Designing a minibinder against a gammaproteobacterial globin

Our target is a globin from Gammaproteobacteria. The site we are looking at is mostly helical, with a hydrophobic patch and several positively charged arginines.

Here is the target: MSDAYAGVQASYGRCTRKKGFITRFYELLLDSDPRMEPMFSHTDWTKQNKALRRGISIALTYAGGSKIVERSLKEMADVHSRKGHAPVKPELYGYWRQSLLQAVREHDDRLTPELENKWAEALKKTTDFFVERY

And here is our starting binder, 82 residues long: SKSIARFLLKTYRFIKDYYLQRGLYGKFLKYSAIVVKAIRIVLKYADLSDDQKDKAYGVLNQARMFKEILEENPEYLEEENQ

Backbone model:
């Protein structure tokens, strides 16, 4: 079965080739809502940047229908759930998606409206997975 | 080198689709690692088109994620051996 999000995988590849993609995402995220900065007050940024890169790859792979990443998604959802050790209120995921999409717009010089919609769709599937398990 | 890159990208896609769909995760890791190493060599030494570079880096990102997941869940590898 072909991956309907293969174009988004290539777009992510273009983003990661450009300097500052991850840094720019966090700048946008921390500026998006005043509740974001406190959530990162004790963050090991080397570890957090690695977790973001992995999280994006999982989201794009989950959107393509892969079962192998579902266990990892469930573990992430548990971490961010109401009783998890790093709870994230459901209303905050919109800021996460908007910040990542904006970083993509700035770091993919071949982004089309269709490709951006595919990105948005993939990210929404993942954050909905988390919201459902809050 | 462009034809080699196209071949390697198609080979990775086949390995991913065939072995992951069938739950053959140990074979996926083994064969994908060989192809990924070849892709890194081609990225380093060959003059690839921008499209091929984009696809190659996408593959590297995805392969890294699969490797991390399978290393964190070694029971998947044991299940392949029945």
């Amino acid at each position: 079965m072909s991956d309907a999000y293969a174009g988004v995988q290539a777009s992510y590849g273009r983003c990661t080739r450009k300097k500052g993609f991850i840094t720019r995402f966090y700048e946008l995220l921390l500026d998006s809502d005043p509740r974001m900065e406190p959530m990162f007050s004790h963050t090991d940024w080397t570890k957090q940047n690695k977790a973001l890169r992995r999280g994006i790859s999982i989201a794009l792979t989950y959107a393509g229908g892969s079962k192998i990443v579902e266990r990892s998604l469930k573990e992430m959802a548990d971490v961010h759930s109401r009783k998890g050790h790093a709870p994230v209120k459901p209303e905050l995921y919109g800021y996460w998606r908007q910040s990542l999409l904006q970083a993509v717009r700035e770091h993919d010089d071949r982004l089309t409206p269709e490709l951006e919609n595919k990105w948005a769709e993939a990210l929404k599937k993942t954050t909905d997975f988390f919201v459902e398990r809050y | 080198s462009k034809s080699i890159a196209r071949f390697l990208l198609k080979t990775y896609r086949f390995i991913k689709d065939y072995y992951l769909q069938r739950g053959l995760y140990g074979k996926f890791l083994k064969y994908s690692a060989i192809v990924v190493k070849a892709i890194r060599i081609v990225l380093k030494y060959a003059d690839l088109s921008d499209d091929q570079k984009d696809k190659a880096y996408g593959v590297l990102n995805q392969a890294r994620m699969f490797k991390e997941i399978l290393e964190e869940n070694p029971e998947y590898l044991e299940e392949e051996n029945q």

Every structure and outcome here reflects a computational prediction of the interface, with nothing measured at the bench.

The binder starts out leaning mainly on its third helix. Its Met65, Phe66, Ile69 and Leu70 cover the patch around target Ile58, Thr61, Ile68 and Val69, while its Asp54, Glu72 and Glu75 pair with arginines. Mutations always refer to the binder, and each trial builds on the running best, initially this design.

1. With p.Asp54Gln, the binder is predicted to bind far less tightly. This aspartate in helix 3 forms salt bridges with target Arg14, Arg17 and Arg110. Glutamine is neutral and longer, but the variant cannot be placed reliably on the target, so we cannot tell whether charge or size matters more.

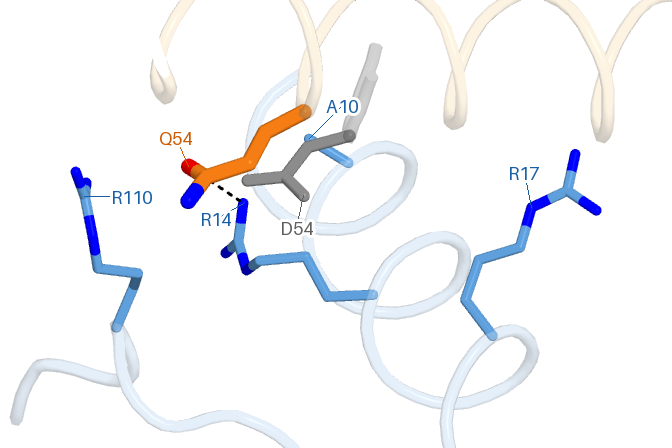
Binder mutation p.Asp54Gln near target Arg14, Arg17 and Arg110, with the old side chain gray, the new one orange and target residues blue. Here and below, any dashes link polar atoms that lie close in one sampled model; the text follows the consensus of the predictions, so the two can differ.

2. Once p.Glu68Tyr is made, the binder is expected to grip far more loosely than the running best. The glutamate, also in helix 3, only grazes target Arg54, and the tyrosine variant has no dependable docking arrangement. Perhaps a bulky ring fits poorly here, though so faint a contact explains little.

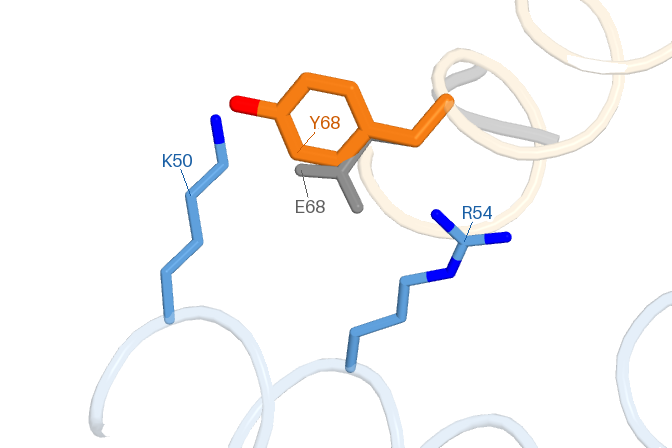
The p.Glu68Tyr variant laid onto the earlier design's pose, beside target Lys50 and Arg54.

3. The p.Glu72Arg variant's predicted affinity sinks below the running best. At the end of helix 3, a salt bridge to target Arg54 gives way to neighboring positive charges, and binder Lys53 loses its packing against target Arg17. Repulsion is the likely cost, and we keep the glutamate.

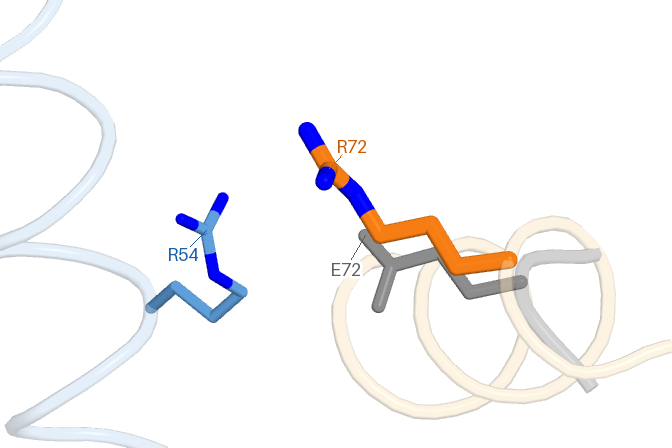
Binder mutation p.Glu72Arg beside target Arg54.

4. The thing to know about p.Asn61Ser is that it weakens the modelled interaction. From the middle of helix 3, asparagine rests against target Tyr12 and hydrogen-bonds to target Thr16. Serine merely brushes target Tyr12 and Ser57, and binder Tyr57 loses contact with target Gly13. Serine is probably too short to do asparagine's job.

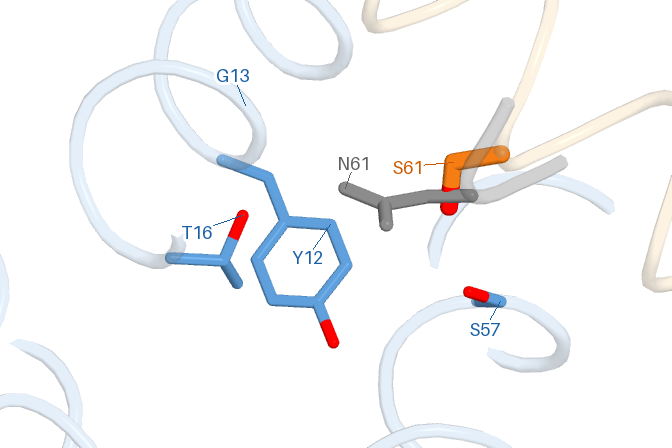
Binder mutation p.Asn61Ser among target Tyr12, Gly13, Thr16 and Ser57.

5. Computed affinity following p.Asp54Gly turns out far higher. Glycine gives up the aspartate's salt bridges and just skims target Ala10, Gly13 and Arg14. Elsewhere, though, binder Asp51 gains packing and a salt bridge with target Arg110, and binder Glu68 pairs with target Arg54. Removing the side chain may let helix 3 settle more comfortably, which the larger glutamine would not allow. This becomes our running best.

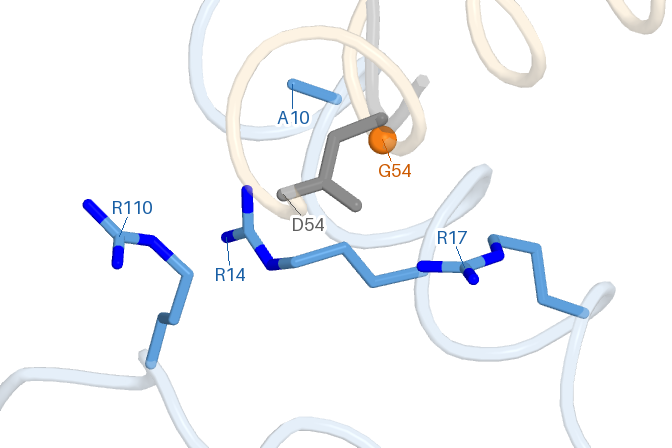
Binder mutation p.Asp54Gly with target Ala10, Arg14, Arg17 and Arg110.

6. The predicted outcome of p.Ile69Leu for target engagement is essentially no change. Isoleucine, in helix 3, lies against target Val69, and leucine keeps that contact while also reaching target Ile68. These similarly sized hydrophobic residues seem interchangeable here, and we stay with isoleucine.

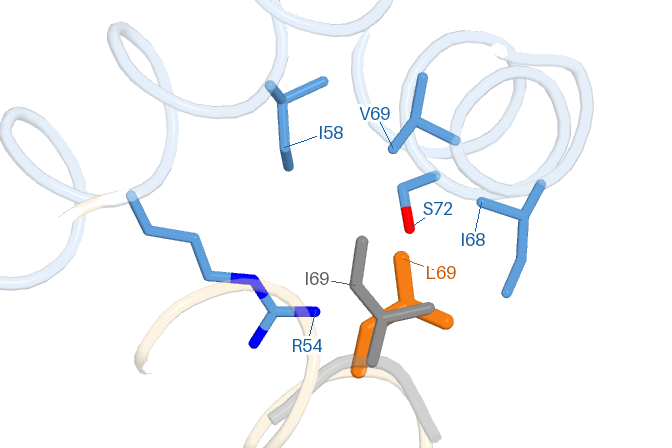
Binder mutation p.Ile69Leu near target Ile58, Ile68, Val69 and Ser72.

7. With p.Glu75Asp, the binder is predicted to bind more tightly. This helix 4 position keeps its salt bridge to target Arg71, and binder Asn73, in the preceding loop, now packs against the same arginine. The shorter acid may draw that loop closer. We carry the aspartate forward.

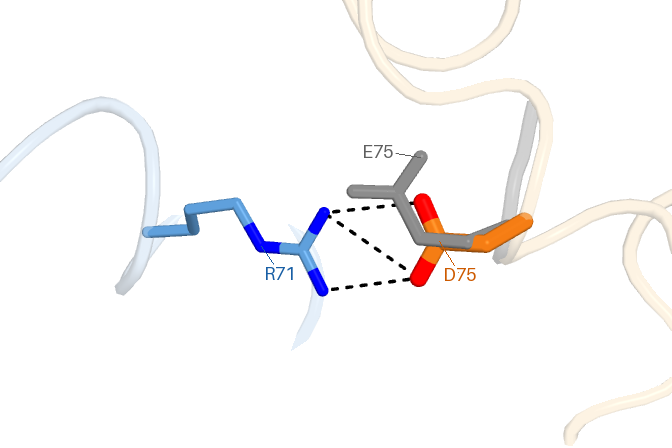
Binder mutation p.Glu75Asp beside target Arg71.

8. Once p.Asp50Glu + p.Gly54Asp + p.Gln62Glu is made, the expected grip is looser than that of the running best. All three sit in helix 3. Binder Glu50 preserves a salt bridge to target Arg17, binder Asp54 recovers its arginine partners, and binder Glu62 turns a glancing contact with target Gln9 into packing and a hydrogen bond. Target Ile68 gains contacts with binder helices 1 and 2 but loses binder Leu70. Undoing the glycine is a plausible cause, although this trial does not isolate it.

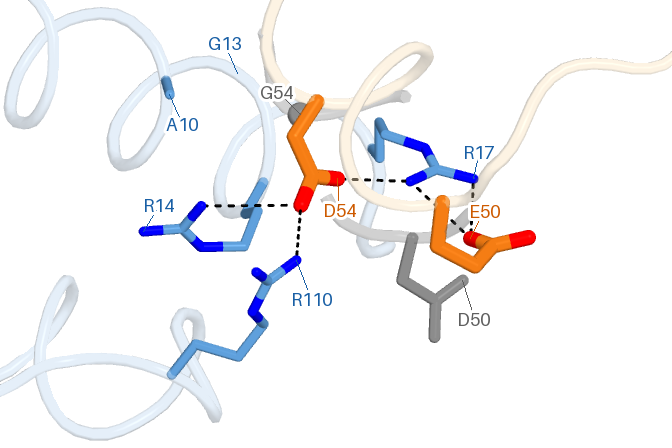
Binder mutations p.Asp50Glu + p.Gly54Asp near target Arg14, Arg17 and Arg110.

9. The p.Asp50Trp + p.Glu68Tyr + p.Ile69Asp variant's computed affinity falls far below the running best. Binder Trp50 trades a salt bridge with target Arg17 for packing against target Arg14 and Arg110. Binder Tyr68 lies against target Arg54, which loses its bridges to binder Glu68 and Glu72. Binder Asp69 pairs with that arginine instead and hydrogen-bonds to target Ser72, but the packing against target Val69 is gone. Putting a charge by the hydrophobic patch may be costly, though any of these mutations could contribute.

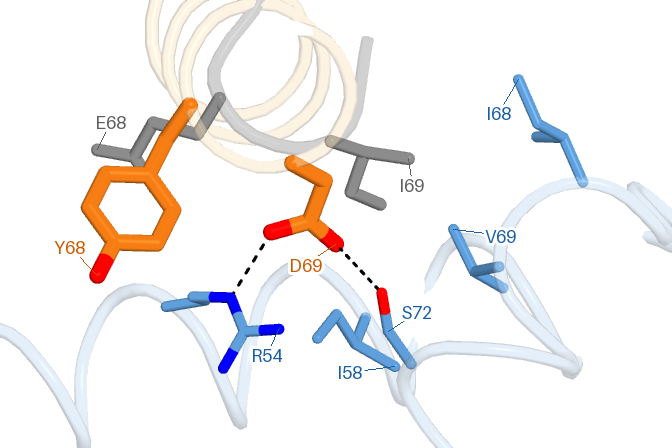
Binder mutations p.Glu68Tyr + p.Ile69Asp near target Arg54, Val69 and Ser72.

10. The thing to know about p.Asn61Gln + p.Glu72Tyr + p.Asp75Trp is that it greatly weakens the predicted interaction. We lengthen the amide that bonds to target Thr16 and put aromatic rings in place of the acids paired with target Arg54 and Arg71. Disrupting those polar contacts could explain the result, but no trustworthy complex emerges for us to inspect.

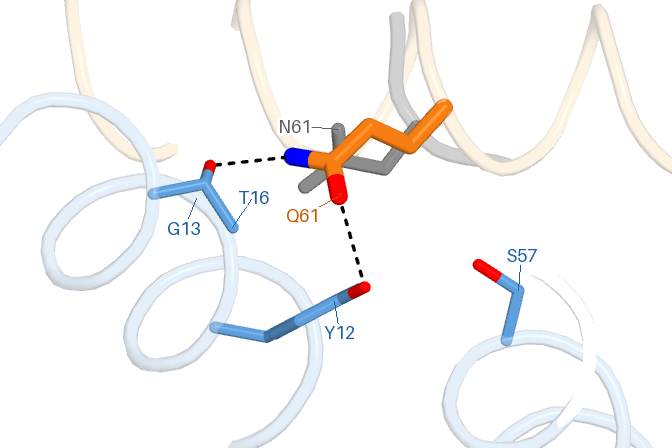
Binder mutation p.Asn61Gln among target Tyr12, Gly13, Thr16 and Ser57.

11. Modelled affinity following p.Leu20Phe + p.Asp51Gln + p.Ile69Asn turns out far lower. Beforehand, binder Leu20 in helix 1 grazes target Ile68, binder Asp51 pairs with target Arg110, and binder Ile69 meets target Val69. The mutations add bulk, remove a charge and make a hydrophobic position polar. With the variant's placement uncertain, we cannot separate those effects.

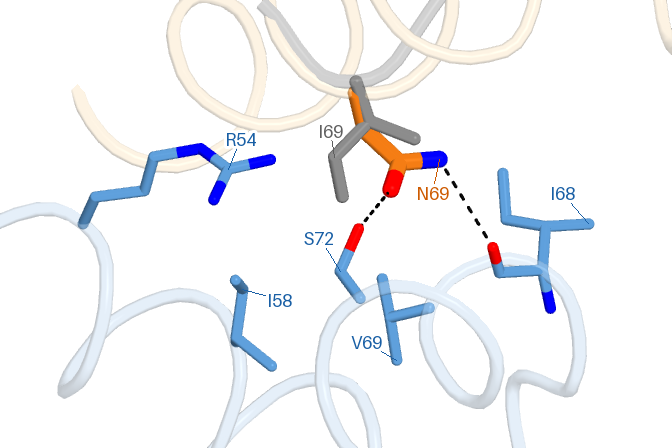
Binder mutation p.Ile69Asn near target Ile58, Ile68, Val69 and Ser72.

12. The predicted outcome of p.Tyr57Ser + p.Glu72Asp + p.Asn73His for target engagement is an improvement. In helix 3, binder Ser57 keeps the tyrosine's packing against target Gly13 and Arg17, adding hydrogen bonds to target Thr16 and the backbone of target Gly13. Binder Asp72 retains the bridge to target Arg54. Binder His73 still rests on target Arg71, but its hydrogen bond goes to target Glu75 instead. Binder Leu20 also settles against target Ile68, while binder Asp50 and Glu68 lose their salt bridges. The new hydrogen bonds may outweigh those losses, though no single mutation can take the credit. All three join the running best.

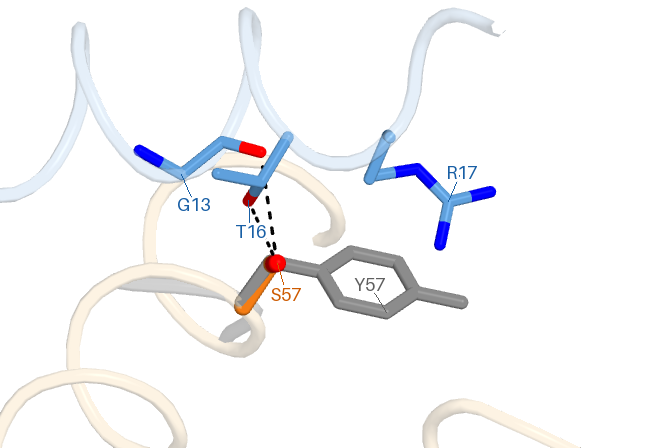
Binder mutation p.Tyr57Ser with target Gly13, Thr16 and Arg17.

13. With p.Gln62His + p.Phe66Ile + p.Ile69Tyr, the binder is predicted to bind far less tightly. Binder His62 firms up a faint contact with target Thr61. However, where binder Phe66 covers target Thr61 and Ile68, isoleucine hardly reaches the patch. Binder Tyr69 gains packing and a backbone hydrogen bond at target Ile68 but leaves target Ile58. Binder Ser57 also loses its hydrogen bonds, and binder Leu70 its packing, so together these mutations may unseat helix 3.

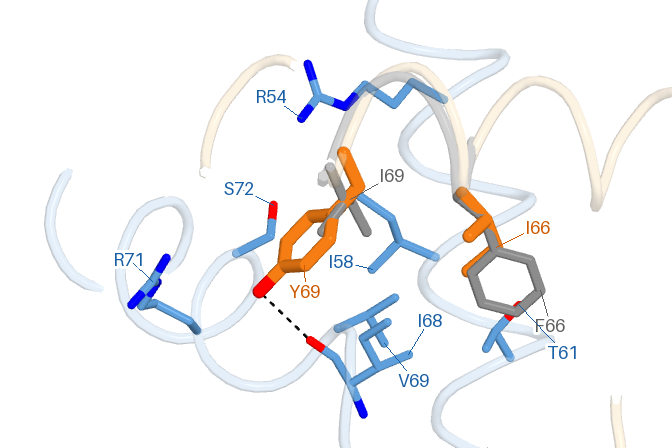
Binder mutations p.Phe66Ile + p.Ile69Tyr near target Ile58, Thr61, Ile68 and Val69.

14. Once p.Ile69Val is made, the binder is expected to grip about as tightly as the running best. Isoleucine by now packs against target Ile58, Val69 and Ser72, whereas valine only brushes target Arg54, Ile68 and Ser72. Binder His73 gains contact with target Ser72, which may compensate. We keep isoleucine.

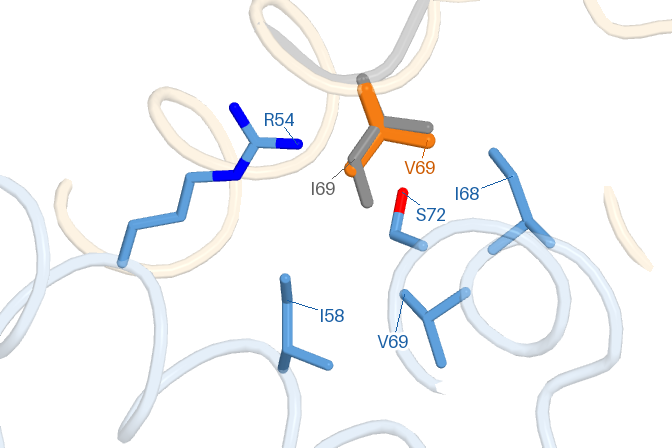
Binder mutation p.Ile69Val near target Ile58, Ile68, Val69 and Ser72.

15. The p.Met65Lys variant's predicted affinity drops far below the running best. This helix 3 methionine nestles among target Ser57, Ile58, Thr61 and Val69, and with lysine there is no convincing bound arrangement. Lysine is similarly long and flexible, so the likely problem is burying its charge in largely nonpolar surroundings.

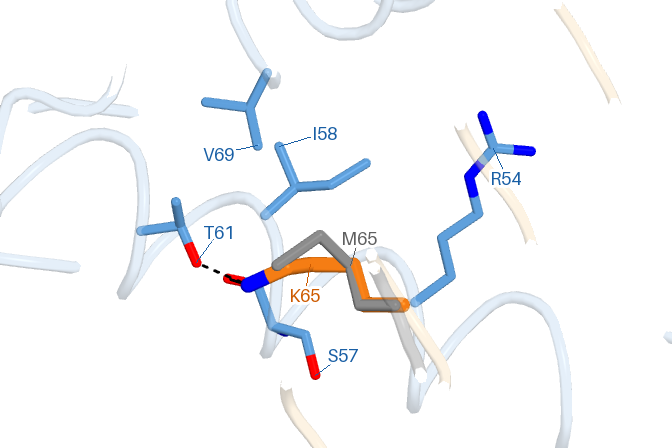
Binder mutation p.Met65Lys among target Ser57, Ile58, Thr61 and Val69.

16. The thing to know about p.Gln21Gly is that it leaves the modelled interaction about the same. This helix 1 glutamine only just reaches target Met1, and glycine makes no lasting contact. The position seems peripheral, and the running best stands.

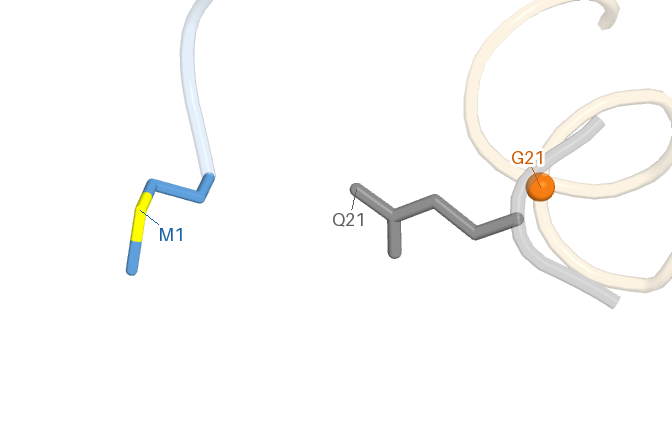
Binder mutation p.Gln21Gly near target Met1.

Our best design overall, then, comes from trial 12 and carries p.Asp54Gly + p.Tyr57Ser + p.Glu72Asp + p.Asn73His + p.Glu75Asp. It is predicted to bind far better than the starting design, with a confidently modelled interface.

Here is its sequence: SKSIARFLLKTYRFIKDYYLQRGLYGKFLKYSAIVVKAIRIVLKYADLSDDQKGKASGVLNQARMFKEILEDHPDYLEEENQ

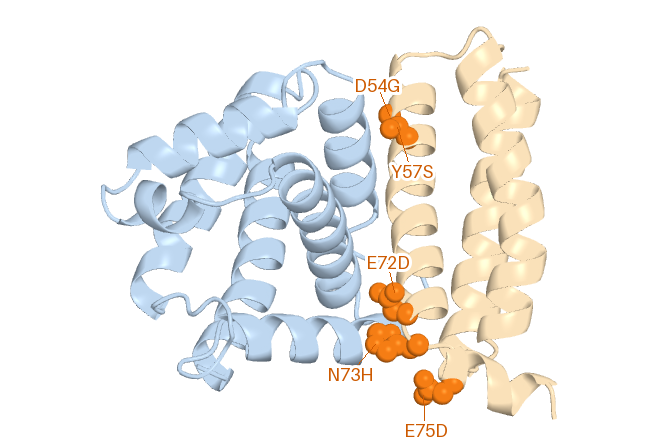
The whole final complex, with the target pale blue, the binder pale orange and side chains that differ from the start as orange spheres.

So what does this target want from a binder? The predictions favor a hydrophobic center, with binder Met65, Phe66, Ile69 and Leu70 over target Ile58, Thr61, Ile68 and Val69. Binder position 69 accepts leucine or valine too, while aspartate, asparagine and tyrosine there appear only in combinations that fare far worse.

Around that center, they favor acids at binder positions 51, 72 and 75, facing target Arg110, Arg54 and Arg71 respectively, with aspartate preferred to glutamate at 75. Against the target helix bearing Gly13 and Thr16, they favor binder Gly54 and the hydrogen-bonding Asn61. Binder Ser57, Asp72 and His73 are supported as a group.

They argue against lysine at binder position 65, arginine at 72, tyrosine at 68 and a shortened side chain at 61. They also caution us against keeping a residue for its salt bridges alone: at binder position 54, the best predicted choice among those tried is no side chain at all.